The starting design, an 86-residue helical minibinder, lay against a largely helical surface of an ArsR-family transcriptional regulator from Actinomycetota, mainly through its third and fourth helices.

Target sequence: MSDLDPLIHPPARLRLMTMLSAVSEAEFATLRDRLDVSDSVLSKHIATLVGAGYVKSRKGVRVGRRTTWVALTPPGSRALARHVAALRELIADVDAPRQTTPADG

Starting binder: SEEAYRALRRALDRIKAYKEENAGNPERFDAGVKRADLREGLRIVERVPRSMDALQLLFEAMDKAEELGFDRAYRMLLRILADYIS

The two are predicted to dock like this:
């Protein structure tokens, strides 16, 4: 039925994974600030994606503070690519926004 | 390149600015979104290295289009995003 991945389709998780696709890893605080979400909301999204094997996280220290580093896994990268391909198929009108030409068959 | 990034920024700023030019007629702006706009956006993102800054600009434009009810513009931006990250 749907080629859309229900773990990726919610806008916050789609945006999280697309941001991670631009880097090898990112700090939790950077993701939180760029996605404009609360700590608890971001933490839940990361936990969901970790549970699916799409994202991994590790603890670290930056400027004397504990932080969490987050990255896409190879399965996550492939799942994102599949999801994006499905989105492109669903957005048919934008691919060819037509002038109204009823005889164009 | 820095030039391609600035071009992407300007294109996205134009979408935000269309609200002010079409505040009393949002359907006119959305109906005017054309295939040429999609092709230009796709051309620009081909030249912009994937970055969090560029993605954030796309997300902001998509949020504004959604807020304004600009459905065609939103779908155009989503397609540009999809090509950018594929």
């Amino acid at each position: 039925m749907s080629d859309l991945d229900p773990l990726i389709h919610p806008p916050a998780r789609l945006r999280l994974m697309t941001m991670l696709s631009a880097v090898s890893e990112a700090e939790f605080a950077t993701l939180r600030d760029r996605l404009d979400v609360s700590d608890s909301v971001l933490s839940k999204h990361i936990a969901t994606l970790v549970g699916a094997g799409y994202v991994k996280s590790r603890k670290g220290v930056r400027v004397g503070r504990r932080t969490t580093w987050v990255a896409l896994t190879p399965p996550g990268s492939r799942a994102l690519a599949r999801h994006v391909a499905a989105l492109r198929e669903l957005i048919a009108d934008v691919d060819a926004p037509r002038q109204t030409t009823p005889a164009d068959g | 390149s820095e030039e391609a990034y600035r071009a992407l920024r300007r294109a996205l700023d134009r979408i935000k600015a269309y609200k002010e030019e079409n505040a009393g007629n949002p359907e006119r702006f959305d109906a005017g979104v054309k295939r040429a706009d999609l092709r230009e956006g796709l051309r620009i993102v081909e030249r912009v290295p994937r970055s969090m800054d560029a993605l954030q600009l796309l997300f902001e434009a998509m949020d504004k289009a959604e807020e304004l009810g600009f459905d065609r513009a939103y779908r155009m931006l989503l397609r540009i995003l999809a090509d950018y990250i594929s």

Every structure and binding outcome here came from computation, not experiment. Binder helix 3 covered target Met19 and formed salt bridges with target Arg15 and Arg34, while helix 4 ran past target Thr18, Val84, Arg88 and Ile91. Below, residues belong to the binder unless marked as the target's. Each step was compared with the reference, the best design up to that point.

Step 1, Y5F/D37Y, changed positions in helices 1 and 2 that had no steady target contact. With these replacements, predicted recognition of the target deteriorated. Neither new ring reached the target, but the pose shifted: Arg75 gained a salt bridge to target Asp95, while Arg50 lost a hydrogen bond to target Ser21 and its contact with target Ala22. The effect was presumably indirect.

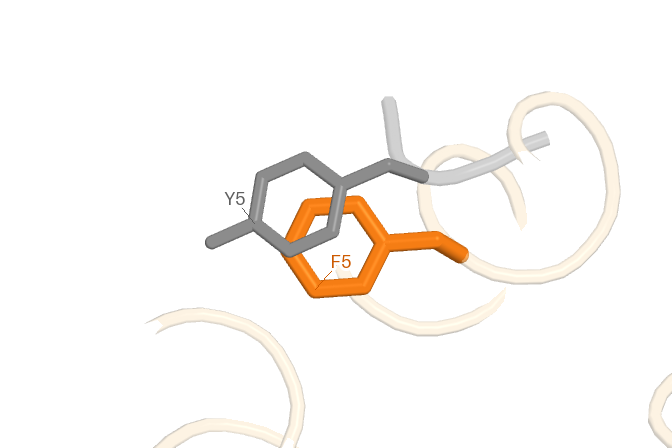
Y5F, with the old binder laid onto the new pose; close-ups show old side chains in gray, new ones in orange and target residues in blue, though none is near enough here. Dashes in these pictures mark polar contacts in a single prediction; only those that persist from model to model count as bonds in the text.

Step 2, I85M, altered a helix 4 residue resting on target Thr18 and Val84. It seemed inconsequential for predicted binding and was not kept. Methionine also reached target Leu80, a gain perhaps offset by the loss of Arg50's hydrogen bond to the backbone of target Ser21.

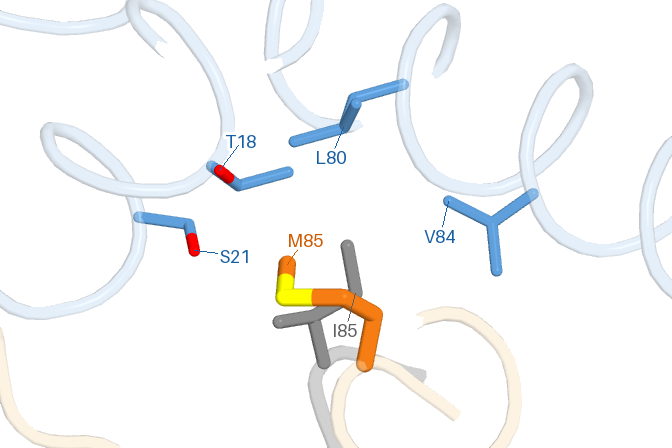
I85M beside target Thr18, Leu80 and Val84.

Step 3 was R75Y/L78I/I85V, all in helix 4. Arg75 had paired with target Asp93, Leu78 had touched target Ile91, and Ile85 target Thr18 and Val84. Computed binding strength fell sharply, and no reliable pose emerged. Removing a charge while adding helix-disfavoring, β-branched side chains may have been too disruptive.

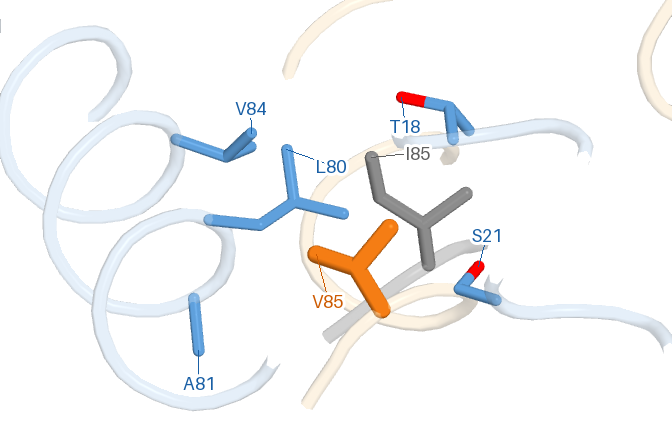
I85V near target Thr18, Leu80 and Val84.

Step 4, Y18F/M52I, combined a non-contacting helix 1 position with Met52 of helix 3, which lay against target Met19, Val23 and Arg34. The variant was predicted to bind worse. Ile52 kept the same partners and Phe18 had none, so the contacts did not explain the decline.

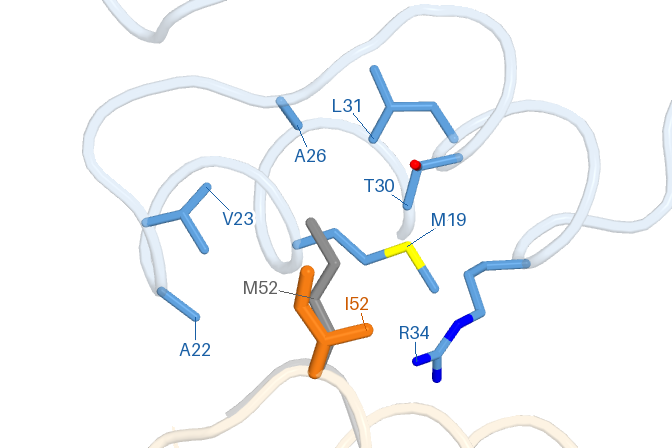
M52I among target Met19, Val23 and Arg34.

Step 5, M62Q, replaced a helix 3 methionine that only grazed target Arg15. Modelled recognition improved, and this became the reference. Gln62 hydrogen-bonded to that arginine, suggesting that an amide suited the charged guanidinium better than a nonpolar side chain did. Arg35 also gained a hydrogen bond to the backbone of target Asp95.

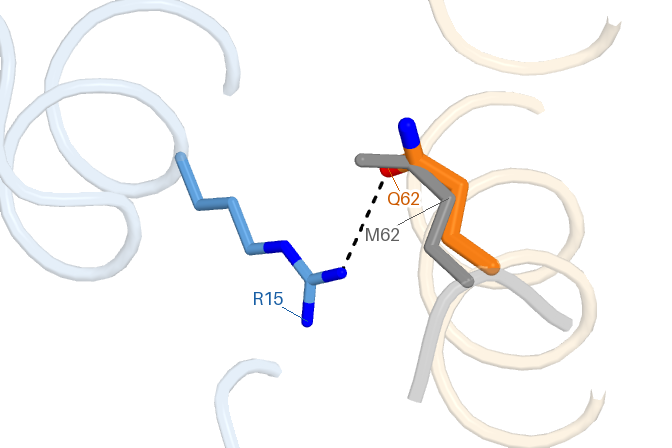
M62Q next to target Arg15.

Step 6 introduced G69E/R79Y/D83R. Gly69 sat in a loop away from the target; in helix 4, Arg79 touched target Ile91 close to the like-charged target Arg88, with which Asp83 formed a salt bridge. The set appeared strongly unfavorable to predicted binding, leaving no dependable pose. Arg83 may have repelled target Arg88, or the loop may have needed glycine's flexibility.

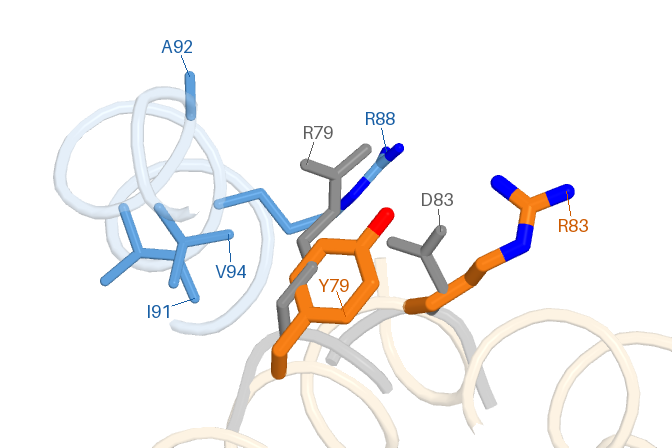
R79Y and D83R, laid onto the earlier pose, near target Arg88 and Ile91.

Step 7 was R50D/L68I/R75F. Loop residue Arg50 had hydrogen-bonded to target Ser21 and touched target Ala22, Leu68 had no steady partner, and Arg75 now leaned on target Val94. Expected binding weakened greatly, and the binder could not be placed confidently. Losing arginines at both ends of the interface was a plausible cause.

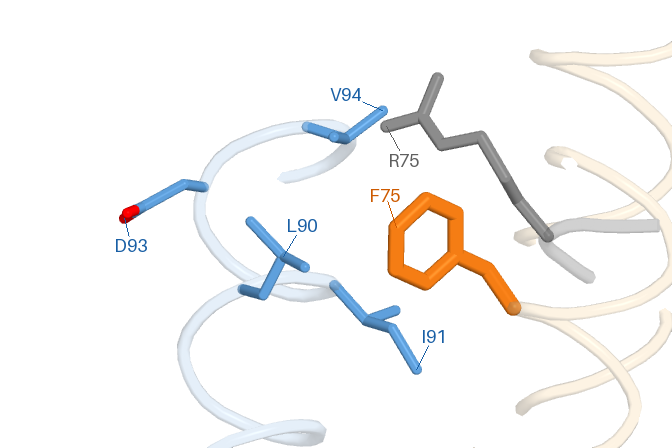
R75F near target Ile91, Asp93 and Val94.

Step 8, L81F/D83T/I85M, changed helix 4 at the non-contacting Leu81, at Asp83, paired with target Arg88, and at Ile85, on target Thr18 and Val84. This variant was predicted to bind better and became the reference. Phe81 reached target Leu14 and Thr18, and Met85 kept isoleucine's partners. Thr83 gave up the salt bridge, although Ser86 now hydrogen-bonded to target Arg88. The larger ring plausibly filled a nonpolar gap, but its contribution was not isolated.

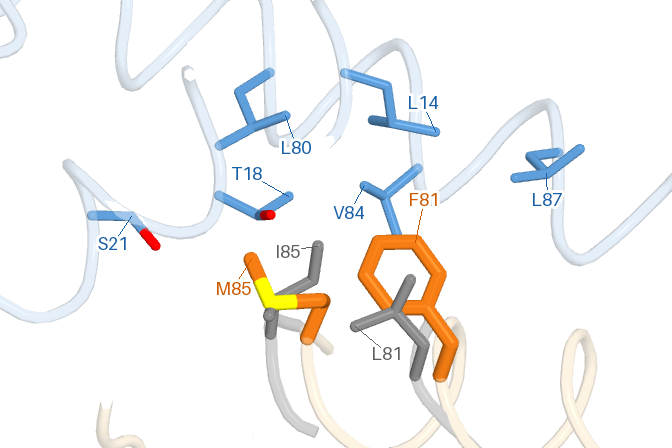
L81F and I85M against target Leu14, Thr18 and Val84.

Step 9 made R50T/F59W/L78Y. Arg50 had engaged target Ser21 and Ala22, Phe59 in helix 3 had covered target Arg15 and Met19, and Leu78 had brushed target Ile91. Predicted recognition deteriorated severely, with no trustworthy pose. Bulkier rings may have crowded the interface, while threonine lacked arginine's reach.

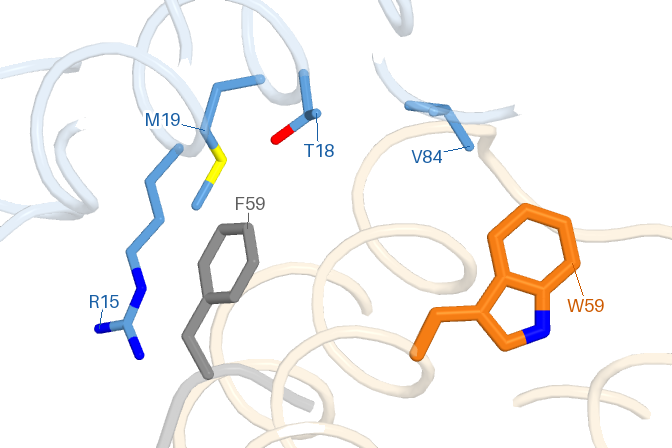
F59W, laid onto the earlier pose, near target Arg15, Thr18 and Met19.

Step 10, D37Y/T83D, changed the non-contacting Asp37 and Thr83, which lightly touched target Arg88. The pair seemed unfavorable to computed binding. Asp83 restored the salt bridge and Tyr37 touched no target residue, so the contacts offered no explanation.

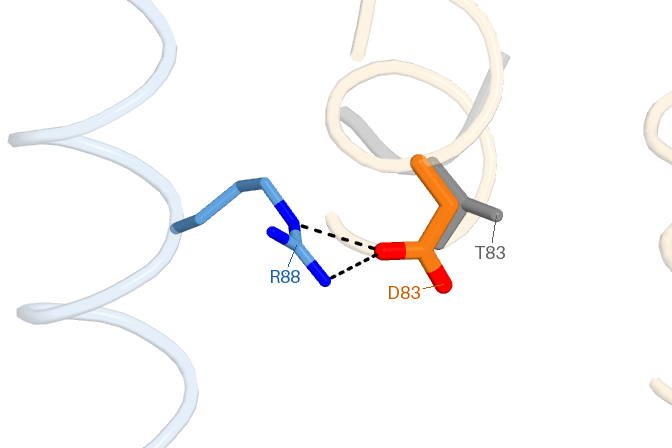
T83D facing target Arg88.

Step 11, K19L/T83D, paired the same replacement of Thr83 with one at Lys19, a helix 1 residue without target contact. Predicted binding strength grew, and both were carried forward. Asp83 again bridged to target Arg88, Ser86 lost its hydrogen bond there, and Leu78 regained target Ile91. Leu19 made no contact. Given step 10, the salt bridge alone seemed not to decide the outcome.

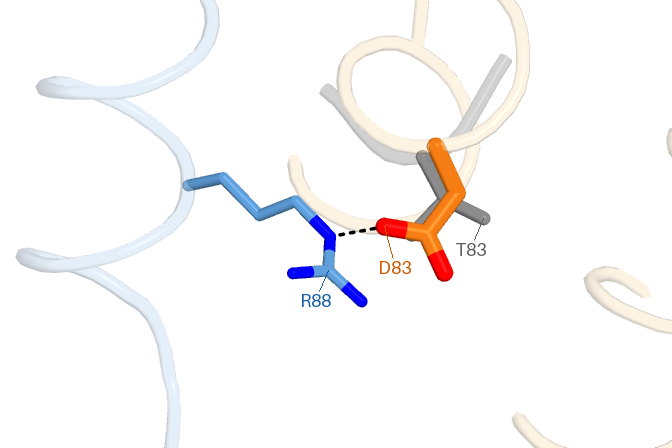
T83D beside target Arg88.

Step 12 was R79V/A82V/S86E. Arg79 had touched target Ile91 near target Arg88, against which Ala82 rested and which the terminal Ser86 skimmed. The variant was expected to bind worse. Both valines kept the packing, the like-charge pairing disappeared, and Glu86 added a salt bridge to target Arg88. These contacts did not account for the loss; valine's poor helix propensity might have.

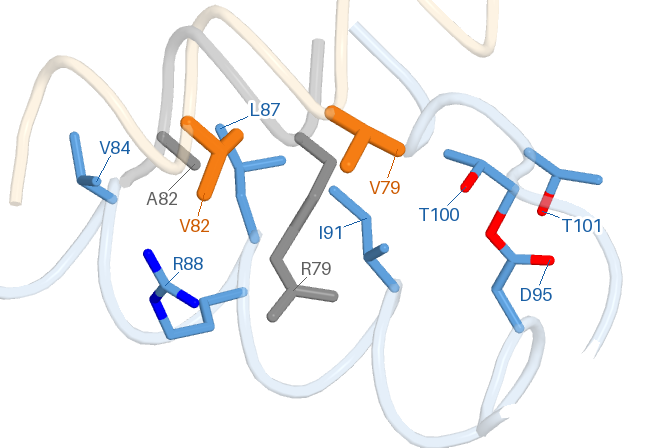
R79V and A82V near target Arg88 and Ile91.

Step 13 introduced L38E/D63A/F81M. Leu38 in helix 2 no longer had a steady partner, Asp63 in helix 3 paired with target Arg15, and Phe81 covered target Leu14 and Thr18. Modelled recognition deteriorated markedly. Glu38 and Ala63 made no contact, and Met81 only grazed target Leu14. Gln62 also lost target Arg15, and Leu55 lost target Met19, suggesting that both polar anchoring and nonpolar packing had loosened.

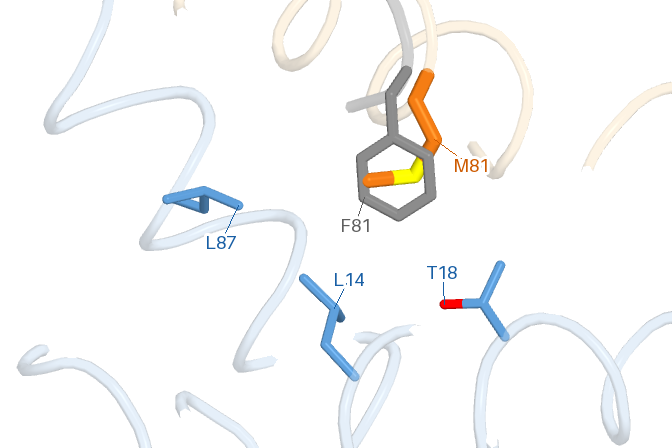
F81M near target Leu14, Thr18 and Leu87.

Step 14, L38E/D63E/D83E, placed glutamate at the non-contacting Leu38 and at the aspartates paired with target Arg15 and Arg88. It appeared highly unfavorable to predicted binding, and no credible pose remained. Both acids kept their charge, so side-chain length may have mattered, or Glu38 may have disturbed the binder's fold.

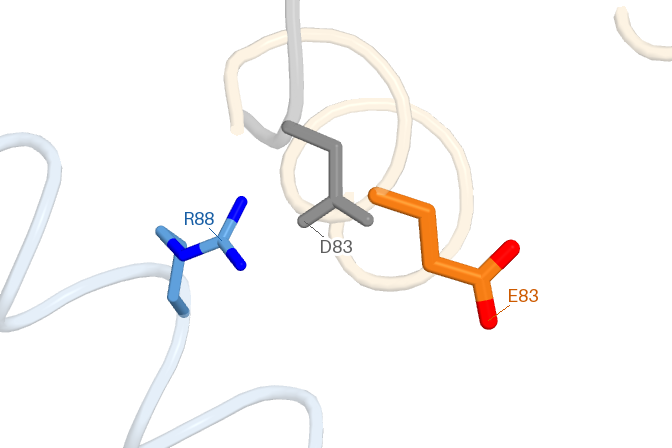
D83E next to target Arg88.

Step 15, L38Y/F59W, enlarged Leu38, still without a partner, and Phe59, on target Arg15 and Met19. Computed binding strength dropped steeply. Tyr38 reached target Asp95 and Trp59 kept phenylalanine's partners, but the pose shifted, separating Leu55 from target Met19 and Gln62 from target Arg15. The added bulk probably displaced helix 3.

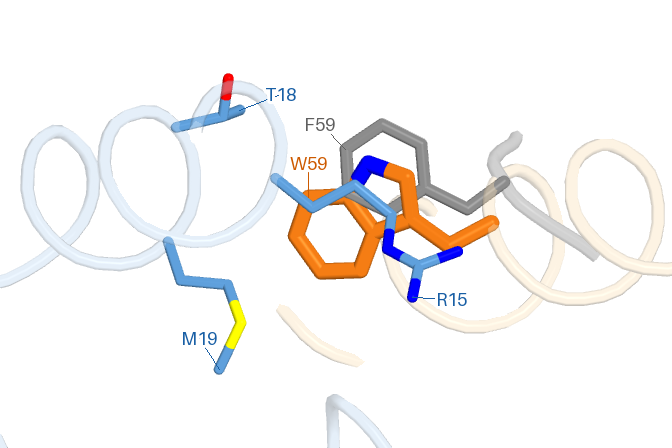
F59W against target Arg15, Thr18 and Met19.

Step 16, D63E/R75K, preserved the charges of Asp63, paired with target Arg15, and Arg75, resting on target Val94. The variant was predicted to bind far worse and had no reliable pose. Charge alone apparently did not suffice at one or both positions.

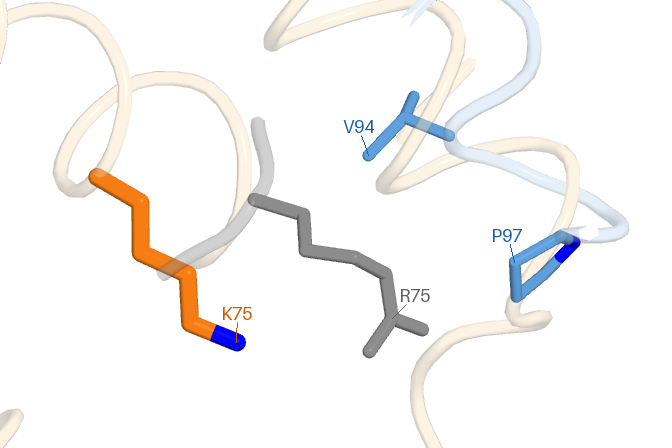
R75K, laid onto the earlier pose, near target Val94 and Pro97.

Step 17 was M52E/D63W/D83Y. Met52 had lain against target Met19, Val23 and Arg34, and the aspartates had paired with target Arg15 and Arg88. Expected recognition deteriorated drastically, and placement became uncertain. Likely causes were the removal of both salt bridges and the arrival of a charge beside nonpolar target residues.

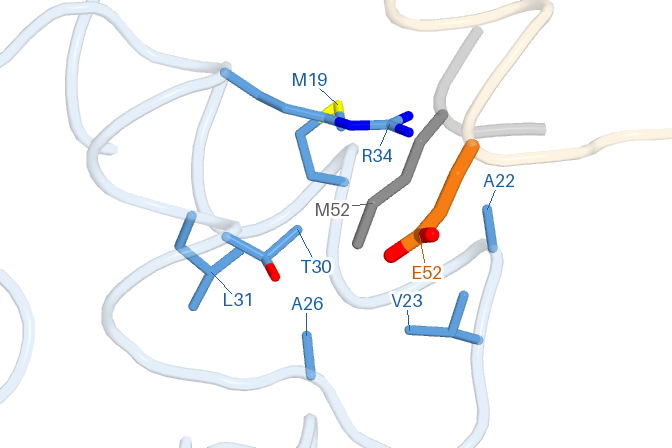
M52E among target Met19, Val23 and Arg34.

Step 18, Y5F/D37Y/E46K, changed positions in helices 1 and 2 that lacked steady target contact. The set seemed favorable to predicted binding and became the reference. The new side chains stayed off the target, but Lys34 and Arg75 formed salt bridges with target Asp95, while Arg79 left target Ile91. A more positive binder may have suited that acidic site. E46K could not be credited alone, because Y5F/D37Y had been tried on a different reference in step 1.

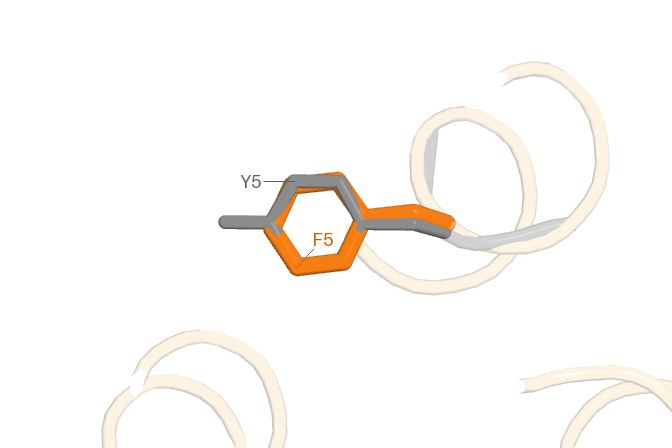
Y5F, with no target residue close enough to draw.

Step 19 made D53E/L55H/D83Q. In helix 3, Asp53 had paired with target Arg34 and Leu55 had covered target Thr18 and Met19; Asp83 had paired with target Arg88. Modelled binding weakened. Glu53 kept its salt bridge, but His55 lost target Met19 and Gln83 offered target Arg88 only a hydrogen bond. Reduced nonpolar packing and weaker charge pairing may both have contributed.

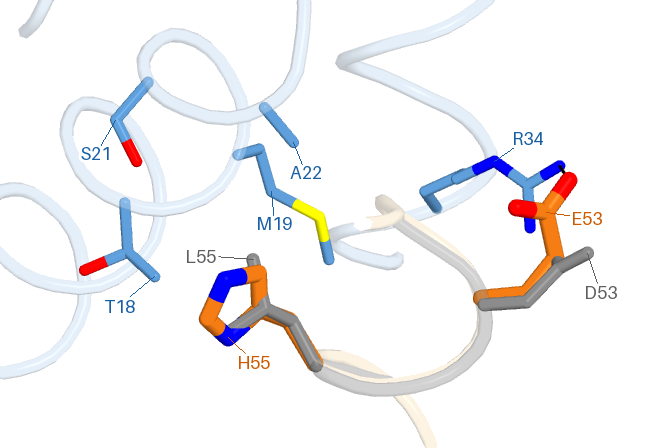
D53E and L55H near target Thr18, Met19 and Arg34.

The best design overall came from step 18. It carried Y5F/K19L/D37Y/E46K/M62Q/L81F/I85M, had a confidently modelled interface, and was predicted to bind far better than the starting design.

Final binder: SEEAFRALRRALDRIKAYLEENAGNPERFDAGVKRAYLREGLRIVKRVPRSMDALQLLFEAQDKAEELGFDRAYRMLLRIFADYMS

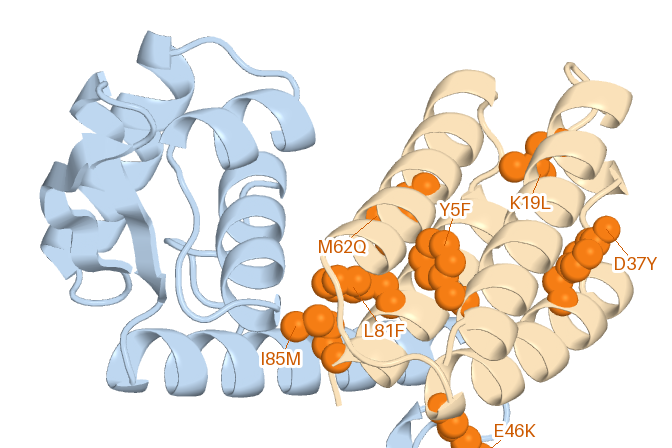
The final complex, with the target in pale blue, the binder in pale orange and side chains that differ from the start as orange spheres.

The predictions favored a nonpolar center ringed by polar partners. Met52, Leu55 and Phe59 covered target Met19 and its neighbors, Phe81 and Met85 covered target Leu14, Thr18 and Val84, and Leu78 met target Leu87 and Ile91. The target's arginines were best matched by short acids and amides: Gln62 and Asp63 for target Arg15, Asp53 and Gln56 for target Arg34, and Asp83 for target Arg88, although threonine was tolerated at 83. At the edges, long basic side chains were favored, with Arg50 at target Ser21 and Lys34 and Arg75 at target Asp95.

The predictions argued against replacing Leu38, Arg50, Asp63 or Arg75, even conservatively at the last two, and against tryptophan at 59 or polar side chains at 52 and 55. These warnings came from combined replacements and so remain provisional for any one position. Only M62Q improved predicted binding as a lone replacement, and an added salt bridge did not guarantee a gain.